# Designing a minibinder against the N-terminal domain of DsbD

The patch of target covered here is mixed. Aromatic rings and a proline offer greasy surface, lysines and an arginine add positive charge, an aspartate adds negative charge, and exposed strand edges offer backbone hydrogen bonds. It belongs to the N-terminal domain of the thiol:disulfide interchange protein DsbD from Gammaproteobacteria, a protein that helps carry reducing power to the bacterial periplasm. The binder is a minibinder of 82 residues, with several strands followed by a loop and a helix.

Every structure and every outcome below is computed, and no experiment stands behind any of them.

Target sequence: MNIRFLLYSLAFLSGFIFPKAQFEENEILNVDEAFIMNSRILKNKIFISWEIKPGYYLYKKSISIIEGNNTLKHEYDIKNESTIFDDFFGESLIYKNKLSINANLLNIGLNESQDIKIIYQGCAEGKYCYPKRIKSL

Starting binder sequence: ELEVVKSYKKNGILILQFRIYDDDDDDDYYGYLSVFYKKKRVLFPGAYDDDDDAELASDADVSAEDIKRAIEIVKEEAEEEQ

In silico complex, binder last:
Amino acid sequence: MNIRFLLYSLAFLSGFIFPKAQFEENEILNVDEAFIMNSRILKNKIFISWEIKPGYYLYKKSISIIEGNNTLKHEYDIKNESTIFDDFFGESLIYKNKLSINANLLNIGLNESQDIKIIYQGCAEGKYCYPKRIKSL
Amino acid sequence: ELEVVKSYKKNGILILQFRIYDDDDDDDYYGYLSVFYKKKRVLFPGAYDDDDDAELASDADVSAEDIKRAIEIVKEEAEEEQ
């Protein structure tokens, strides 16, 4: 009878499937393919959009627009915000699918000689997180 | 090009730190890249998040090739500890 209980326990555990964790892909997607960023400047505003590949996300807190030495205040035009538990950062706000933001440029005038940097960081869900991506325009 | 300068384990997290070198100038490095590994997950806390929140790391553009290399190295070390 005791051996039969052991077999029942094993059969019960076998109903719990782990196979997806077995397919370890060694392929690491280029960060610019996972997060396709586009930007444009129109008059005194900069507009930035991301196409975020399914299975990937961006950290809300990582997103910054830098003009010269100044961090711009940005507004969200399109966002799909949710919460995820990250083993490294704990509970974190993230964006999936599409993200669009805008900001007012500080030094506009008729000249456009300012250094603008876009900063963001994202992850392949359940796999790896990329370093911060810094794009100079 | 990456050079491992630290490798240790703390609180169940395997931690590697690399120096990042230019391809053509092996003598000059321009940043640090830290990699955390836990539960088969890899995290780059930040190429600039060294001891003093170094702005060098925040301005470094780590190539996809170096990212891939760092992930491979940390996974290989994690398997050896296995």

On the target, the patch gathers D87, F88 and F89, the stretch from K127 to S136, the nearby K117 and Q121, and a separate segment from I28 to D32. Y130, P131 and K132 form a loop between two strands.

The model finds no dependable placement for the starting binder on this surface. While that holds, there are no trustworthy "before" contacts, and explanations have to lean on the general character of the side chains. Each variant is compared with the reference, meaning the best design so far, and a substitution is carried forward only if its variant becomes the new reference.

## P45S

The substitution replaces proline with serine at position 45, in the loop that follows the binder's fourth strand. It is predicted to be neutral, and the starting design remains the reference.

Proline is rigid and mostly nonpolar, while serine is small, polar and more flexible. In the variant, S45 makes no lasting contact with the target. With no reliable earlier placement to compare, the contacts say little more than that this loop position tolerates the change here.

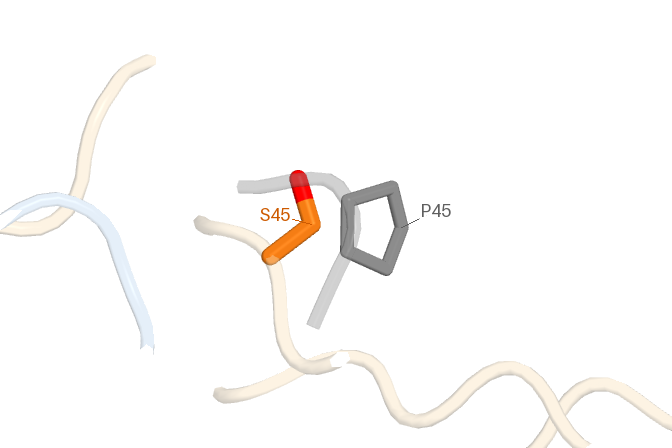
Close-up of P45S, with the old side chain in gray and the new one in orange; no target residue (these would be blue) is close enough to be drawn. In every panel, a dashed line is a polar contact in that particular model; the text follows the consensus of the predictions, so the two can differ.

## F44T

Position 44 lies in strand 4, just before that loop. Here phenylalanine becomes threonine, and the variant shows a predicted loss. F44 stays in the reference.

Phenylalanine brings a large aromatic ring, whereas threonine is much smaller and carries a hydroxyl group. Neither version has a dependable placement, so no specific lost contact can be named. A plausible reason is simply the loss of greasy surface.

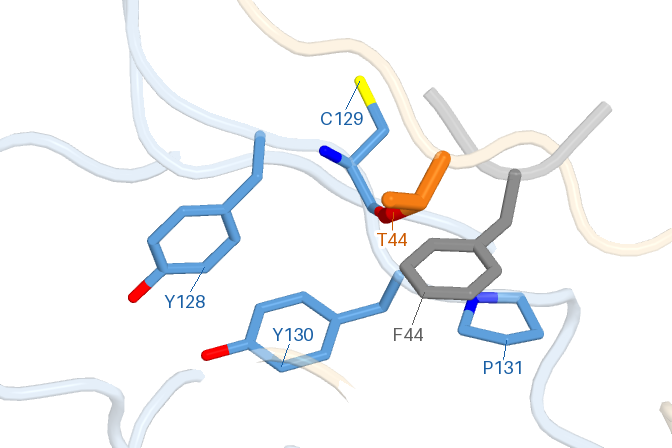
Close-up of F44T, with target residues Y128, C129, Y130 and P131.

## V42G

Two residues earlier in the same strand, valine gives way to glycine. The substitution is predicted to impair binding, so V42 is kept.

Valine's branched side chain suits a strand and offers a small hydrophobic surface. Glycine has no side chain and makes the backbone more flexible. The placement is unreliable both before and after, but the loss may reflect a less stable strand.

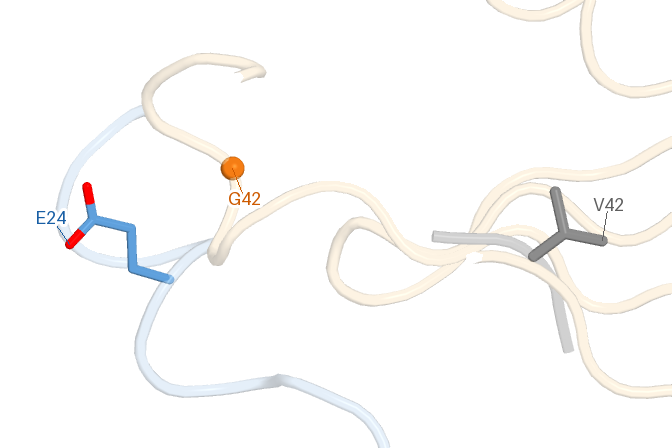
Close-up of V42G, with target residue E24.

## K39Y

K39 sits in the loop leading into strand 4. Replacing this lysine with tyrosine is predicted to be deleterious, and the reference does not change.

The substitution trades a flexible, positively charged side chain for an aromatic one with no charge. No contact can be relied on in either model. If the binder's loop lies near acidic target surface, the missing positive charge could account for the loss, but that is only an inference.

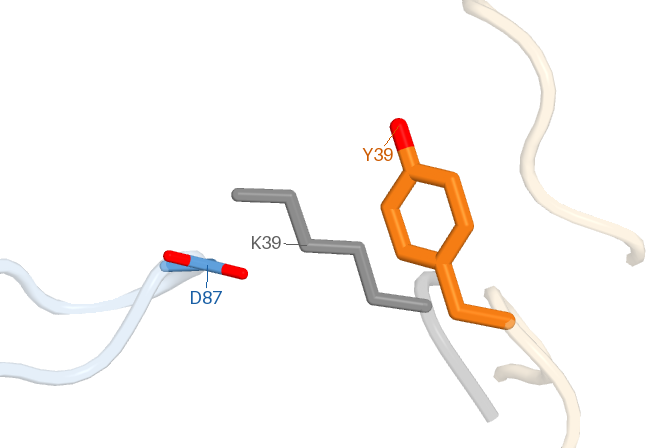
Close-up of K39Y, with target residue D87.

## I67D

This substitution moves to the binder's helix, where isoleucine 67 becomes aspartate. The prediction is weaker binding, and I67 remains.

Isoleucine is a bulky hydrophobic residue, and aspartate is short and negatively charged. Without a settled placement, the model cannot show whether I67 meets the target or supports the binder's own fold. A charge is likely to be a poor replacement in either setting.

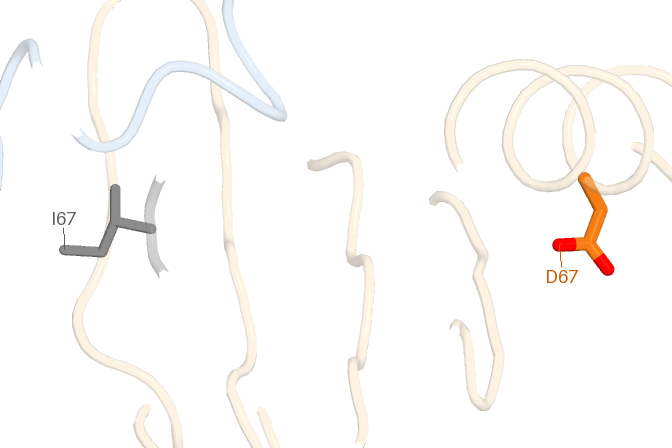
Close-up of I67D; no target residue is close enough to be drawn.

## F44D

Position 44 is tested again, this time with aspartate in place of phenylalanine. The variant is predicted to be damaging, and F44 stays.

Aspartate removes the aromatic ring, as threonine does, and adds a negative charge. Again there is no trustworthy contact on either side of the comparison. The two results at this position agree with a preference for a large hydrophobic side chain, though they don't show what it would touch.

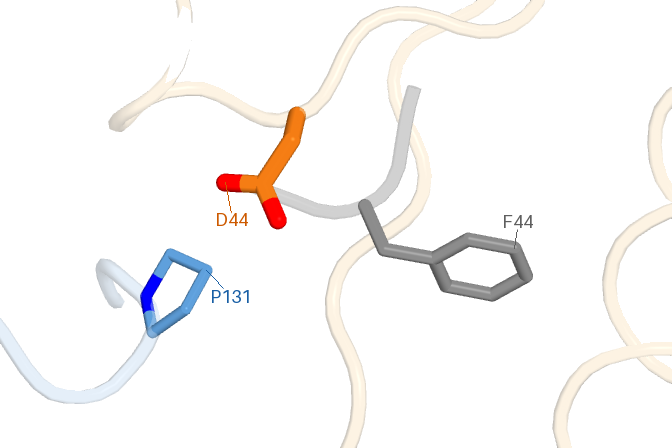
Close-up of F44D, with target residue P131.

## F36R/D61A

Two substitutions arrive together. In strand 3, phenylalanine 36 becomes arginine, and in the loop before the helix, aspartate 61 becomes alanine. The pair is predicted to be beneficial, and both substitutions are carried forward in a new reference.

The variant now has contacts that can be read. R36 of the binder lies against F88 of the target, and A61 rests against the target's R133. Arginine's long side chain can cover an aromatic ring while keeping its charge in contact with water, which may suit F88. The earlier placement is unknown, however, and neither substitution is tested alone, so the gain belongs to the pair.

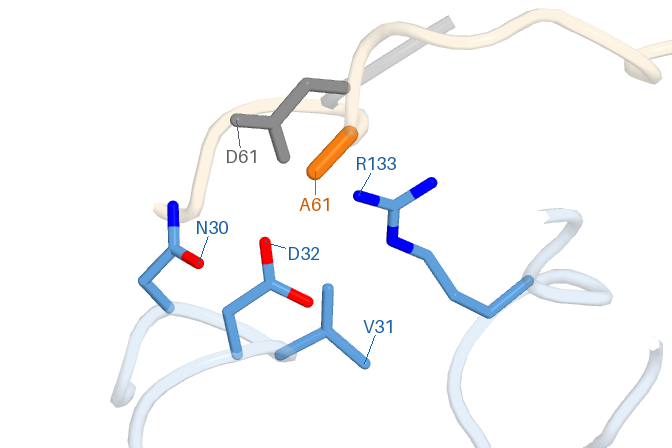
Close-up of D61A, with target residues N30, V31, D32 and R133.

## G46Y

Glycine 46 follows P45 in the loop after strand 4, and here it becomes tyrosine. The substitution is predicted to weaken binding, so G46 stays in the reference.

In the reference, G46 only just reaches the target's Q121 and K132. Y46 gains a real contact with F89, one aromatic ring against another, but the whole binder shifts. V42 loses its contact with Y128, and both V42 and F44 lose backbone hydrogen bonds with C129. The bulk of tyrosine probably disturbs the strand next to it, and one new aromatic contact does not make up for that.

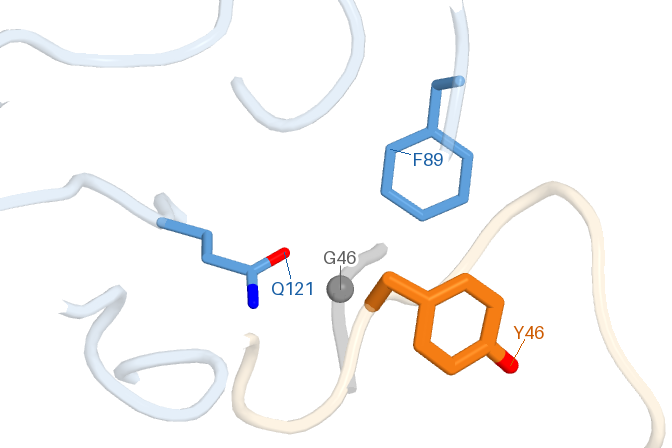
Close-up of G46Y, with target residues F89 and Q121.

## R41S

In strand 4, arginine 41 becomes serine. This brings a large predicted gain, and S41 is carried forward alongside R36 and A61.

R41 had lain against F88 and G126 of the target. S41 still touches F88 and now forms a hydrogen bond with D87. Some contact is lost elsewhere, as I13 leaves F88 and I67 leaves Y130. A small polar side chain may fit more easily beside D87 and F88 than a long arginine, even though arginine has the charge that would attract an aspartate. The size of the gain is more than this single hydrogen bond clearly explains.

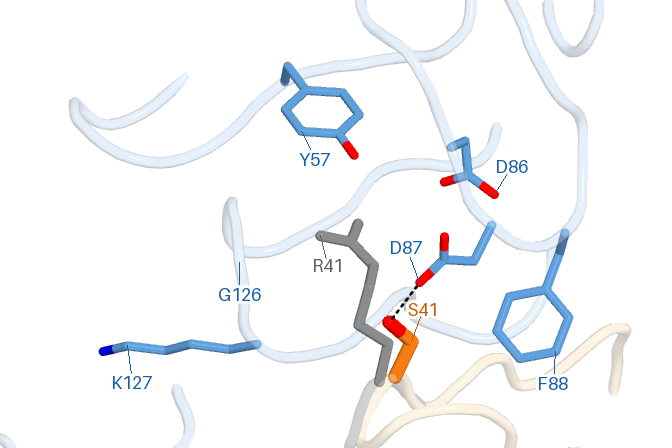
Close-up of R41S, with target residues Y57, D86, D87, F88, G126 and K127.

## K39G

Position 39 returns, now with glycine replacing lysine. The variant suffers a large predicted loss, and K39 is retained.

K39 comes only lightly near the target's D87, and G39 has no lasting contact at all. Other parts of the binder gain: S41 touches D87, P45 forms a backbone hydrogen bond with K132, and Y48 meets F89. None of this rescues the variant. The removal of a positive charge near an aspartate is a reasonable explanation, and it also fits the earlier loss with tyrosine, which is uncharged too.

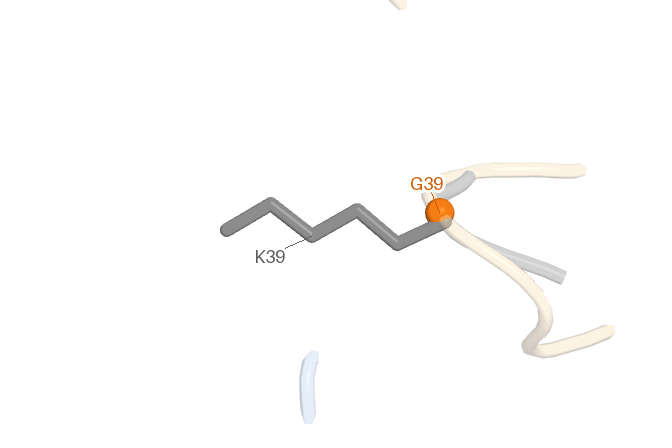
Close-up of K39G; no target residue is close enough to be drawn.

## A60Y

Alanine 60, in the loop before the helix, is replaced by tyrosine. The substitution is predicted to be advantageous, and Y60 joins the reference.

The new side chain itself does little at the interface. Like A60 before it, Y60 only grazes the target's R133. The changes appear around it: S41 now touches D87, while A64 at the start of the helix rests against N30 and forms a hydrogen bond to it through its backbone. In exchange, D59 loses a backbone hydrogen bond to R133. Tyrosine may help indirectly by settling the neighbouring loop and helix, but its own contacts do not explain the gain.

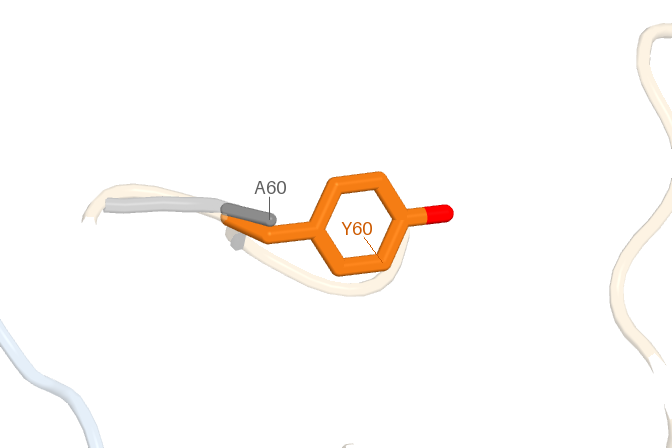
Close-up of A60Y; no target residue is close enough to be drawn.

## S41M/L43M

Two strand 4 residues change to methionine together, serine 41 and leucine 43. The pair is predicted to be tolerated, with no real change in either direction, so S41 and L43 stay.

M41 keeps contact with F88 but gives up both the hydrogen bond and the side-chain contact with D87. M43 touches the same three target residues as L43 did: F88, F89 and C129. Elsewhere, K39 forms a salt bridge with D87 and V42 gains a backbone hydrogen bond with K127, while D59 loses its contact and hydrogen bond with S136. These gains and losses may roughly cancel. The result also shows that the serine hydrogen bond is not indispensable, at least when both methionines are present.

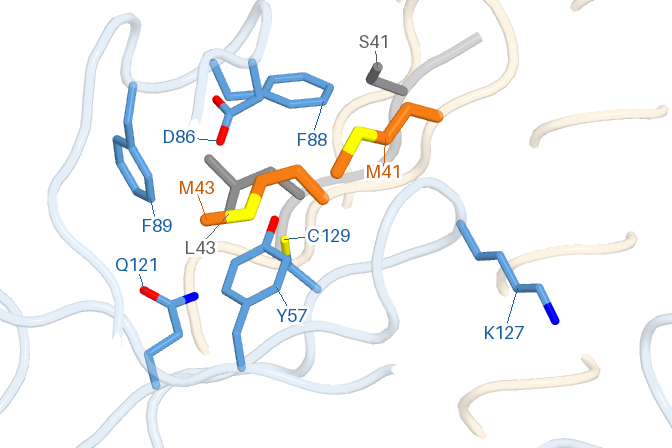
Close-up of S41M/L43M, with target residues Y57, D86, F88, F89, Q121, K127 and C129.

## L33R

Leucine 33 in strand 3 is replaced by arginine. The predicted loss is large, and L33 remains.

In the reference, L33 sits against P131, a contact between two nonpolar side chains. With arginine there, the model no longer finds a dependable placement for the binder. A long, charged side chain is probably a poor substitute for leucine against this greasy proline.

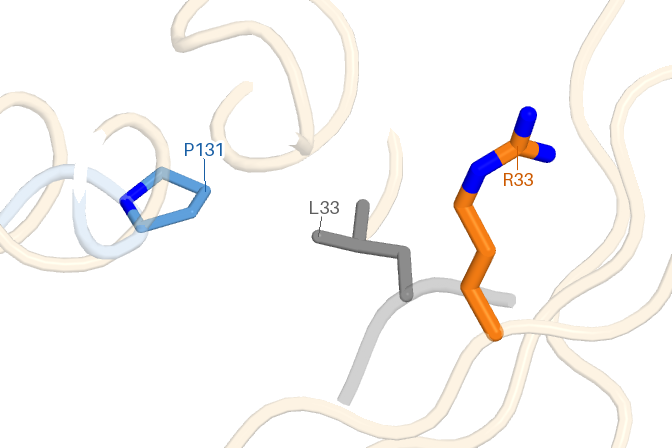
Close-up of L33R, with target residue P131.

## L33I/D59T

Here leucine 33 becomes isoleucine, and aspartate 59, in the loop before the helix, becomes threonine. Together they are predicted to impair binding severely, and neither is carried forward.

I33 loses the lasting contact with P131, although it is as hydrophobic as leucine. At position 59 the change is broader. D59 makes a backbone hydrogen bond with I134, and its side chain hydrogen-bonds to both the backbone and the side chain of S136. T59 does no more than brush I134. The binder also shifts: A64 reaches L29 and I67 finds Y128 and Y130, but I67 leaves P131 and L56 leaves I134. Losing the charged, hydrogen-bonding aspartate may matter a good deal, yet the two substitutions cannot be separated.

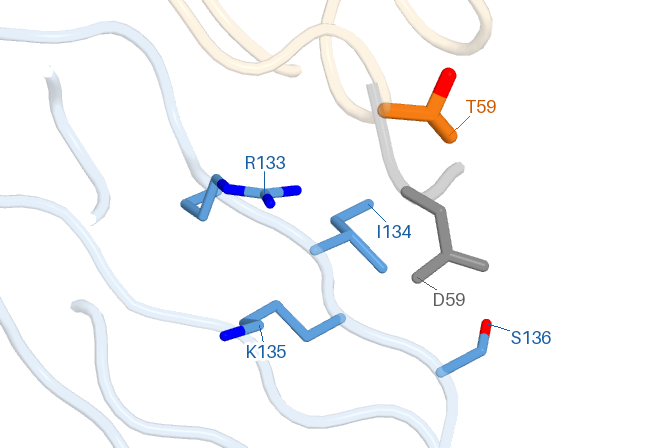
Close-up of D59T, with target residues R133, I134, K135 and S136.

## V62Y

Valine 62, at the end of the loop before the helix, becomes tyrosine. The variant is predicted to bind far less well, and V62 is kept.

Both side chains rest against P131, so the direct contact survives. The damage shows up nearby, where L56 no longer touches I134 and D59 loses its backbone hydrogen bond with I134 and its contact with S136. The larger tyrosine probably crowds the space and pushes this loop out of place.

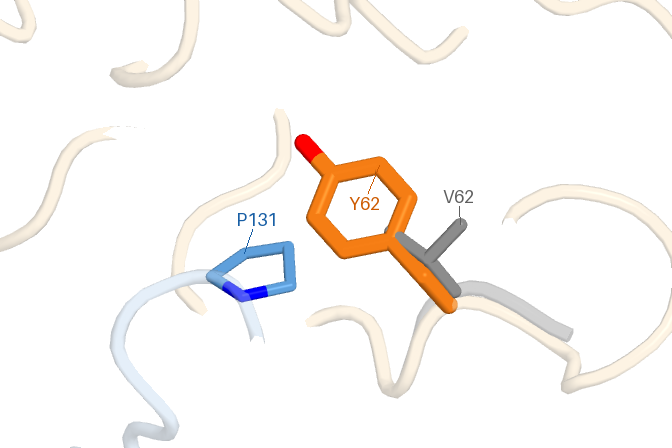
Close-up of V62Y, with target residue P131.

## S58D

Serine 58, in the same loop, is replaced by aspartate. The outcome is predicted to be neutral, and S58 stays in the reference.

S58 comes only marginally close to K117, I134 and S136. D58 does much more on paper, with a salt bridge to K117 and a hydrogen bond to S136. The opposite charges are well matched, yet no gain follows, and the contacts don't show why. One possibility is that pulling the charges out of water costs about as much as the new contacts return.

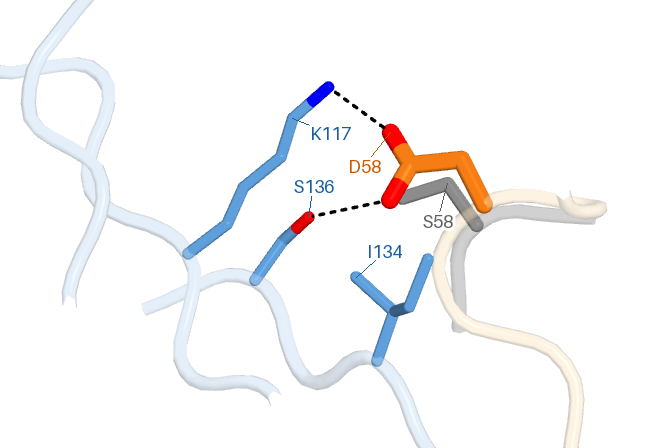
Close-up of S58D, with target residues K117, I134 and S136.

## G46Y, on the current reference

Tyrosine is tried once more at position 46, now with S41 and Y60 also in place. It is predicted to be strongly damaging, and glycine stays.

G46 lies at the margin of P131 and K132. With Y46, the model loses its dependable placement altogether, so not even the F89 contact seen in the earlier test can be counted on. Both results are consistent with a loop that has little room for a large side chain.

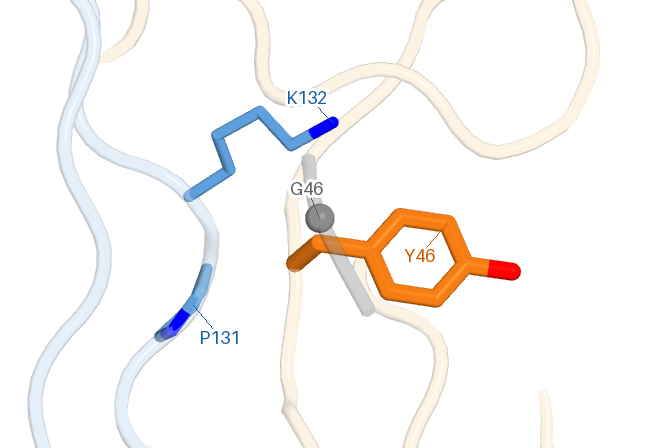
Close-up of G46Y, with target residues P131 and K132.

## A57V/S58D

Alanine 57 becomes valine, and its neighbour serine 58 again becomes aspartate. The pair is predicted to weaken binding greatly, and the reference keeps A57 and S58.

D58 still forms its salt bridge with K117, though the hydrogen bond to S136 seen with S58D alone is absent. Neither A57 nor V57 has lasting contact with the target. F44 and I67 both gain contact with Y130, while S41 loses D87. Since S58D alone is neutral, suspicion falls on A57V or on the combination. Valine's extra bulk may strain the loop, but the listed contacts do not account for so large a loss.

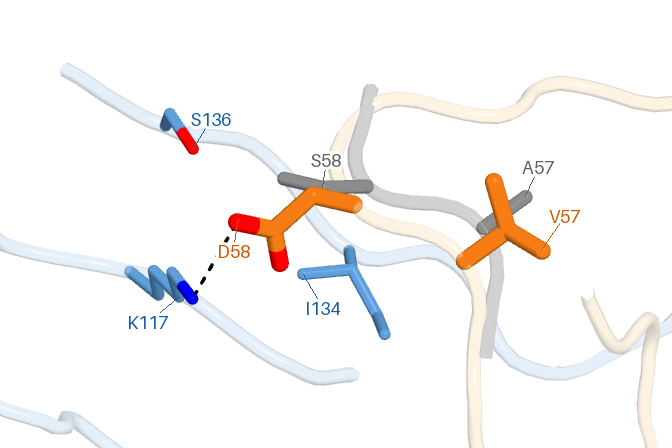
Close-up of A57V/S58D, with target residues K117, I134 and S136.

## R36K/P45S

Arginine 36 in strand 3 becomes lysine, and proline 45 in the loop after strand 4 becomes serine. This variant carries a predicted loss, so R36 and P45 remain.

K36 keeps the positive charge and still lies against F88. P45 had skirted Q121, P131 and K132, and S45 stays near P131 alone. Nearby, F44 loses a backbone hydrogen bond to Q121, and I67 trades P131 for Y130. The polar serine may hold this loop less firmly. P45S is neutral on the starting design, but that design had no dependable placement, so the earlier result cannot assign the blame to R36K.

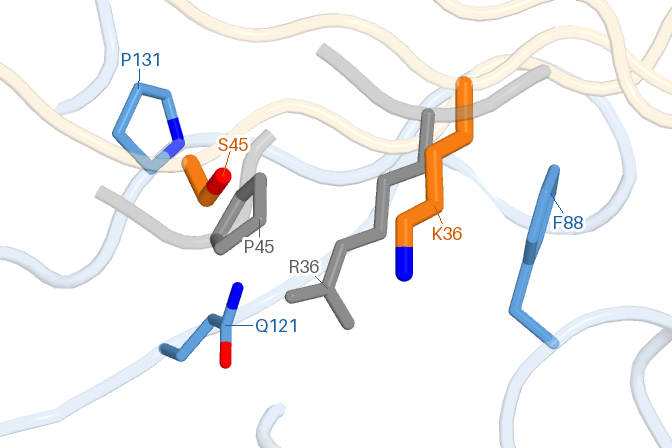
Close-up of R36K/P45S, with target residues F88, Q121 and P131.

## The final design

The best design is therefore the reference that carries F36R, R41S, A60Y and D61A. It is predicted to be far better than the starting binder, and the model now places it on the target with confidence.

Final binder sequence: ELEVVKSYKKNGILILQFRIYDDDDDDDYYGYLSVRYKKKSVLFPGAYDDDDDAELASDYAVSAEDIKRAIEIVKEEAEEEQ

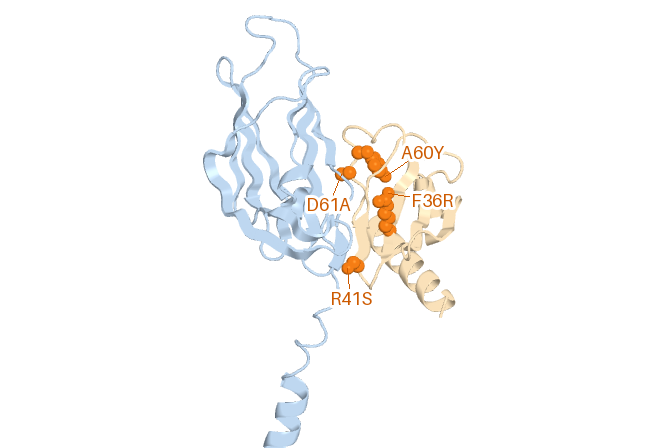
The whole final complex, with the target in pale blue, the binder in pale orange and the side chains that differ from the start shown as orange spheres.

## What this target wants from a binder

The predictions favor a binder that lays strand 4 along the target and closes over P131 with hydrophobic side chains. V42 and F44 share backbone hydrogen bonds with C129, V42 also covers Y128, and F44 reaches P131. Valine is favored over glycine at 42, and phenylalanine over threonine or aspartate at 44, though those comparisons come from the starting design, before its placement was dependable. L43 covers F88, F89 and C129, where methionine appears acceptable alongside S41M.

Around P131, the predictions favor modest hydrophobic residues: L33, V62 and I67. Arginine at 33 and tyrosine at 62 are costly, as is aspartate at 67 in the starting design. Isoleucine at 33 fails only in company with D59T, so its own effect is open.

Near D87 and F88, a positive charge at 39 is favored over tyrosine or glycine. K38 helps too, touching F88 and hydrogen-bonding to the backbone of D87. Serine at 41 is favored over arginine, but methionine is tolerated there together with L43M. R36 covers F88, although its gain came with D61A and its replacement by lysine was tested only with P45S.

At the far edge, D59 hydrogen-bonds with I134 and S136 and looks worth keeping, with the caveat that it was changed only alongside L33I. L56 adds hydrophobic contact with K132 and I134, while A64 and K68 reach the I28 and N30 segment. Y60 is favored despite its weak direct contact.

The main things to avoid are bulk in tight loops and charge against greasy surface. Glycine at 46 is favored over tyrosine on two different references, and alanine at 57 looks safer than valine, though that was seen only with S58D. That last substitution is a useful caution: a new salt bridge with K117 brings no predicted gain by itself, so an added contact is not the same as a better design.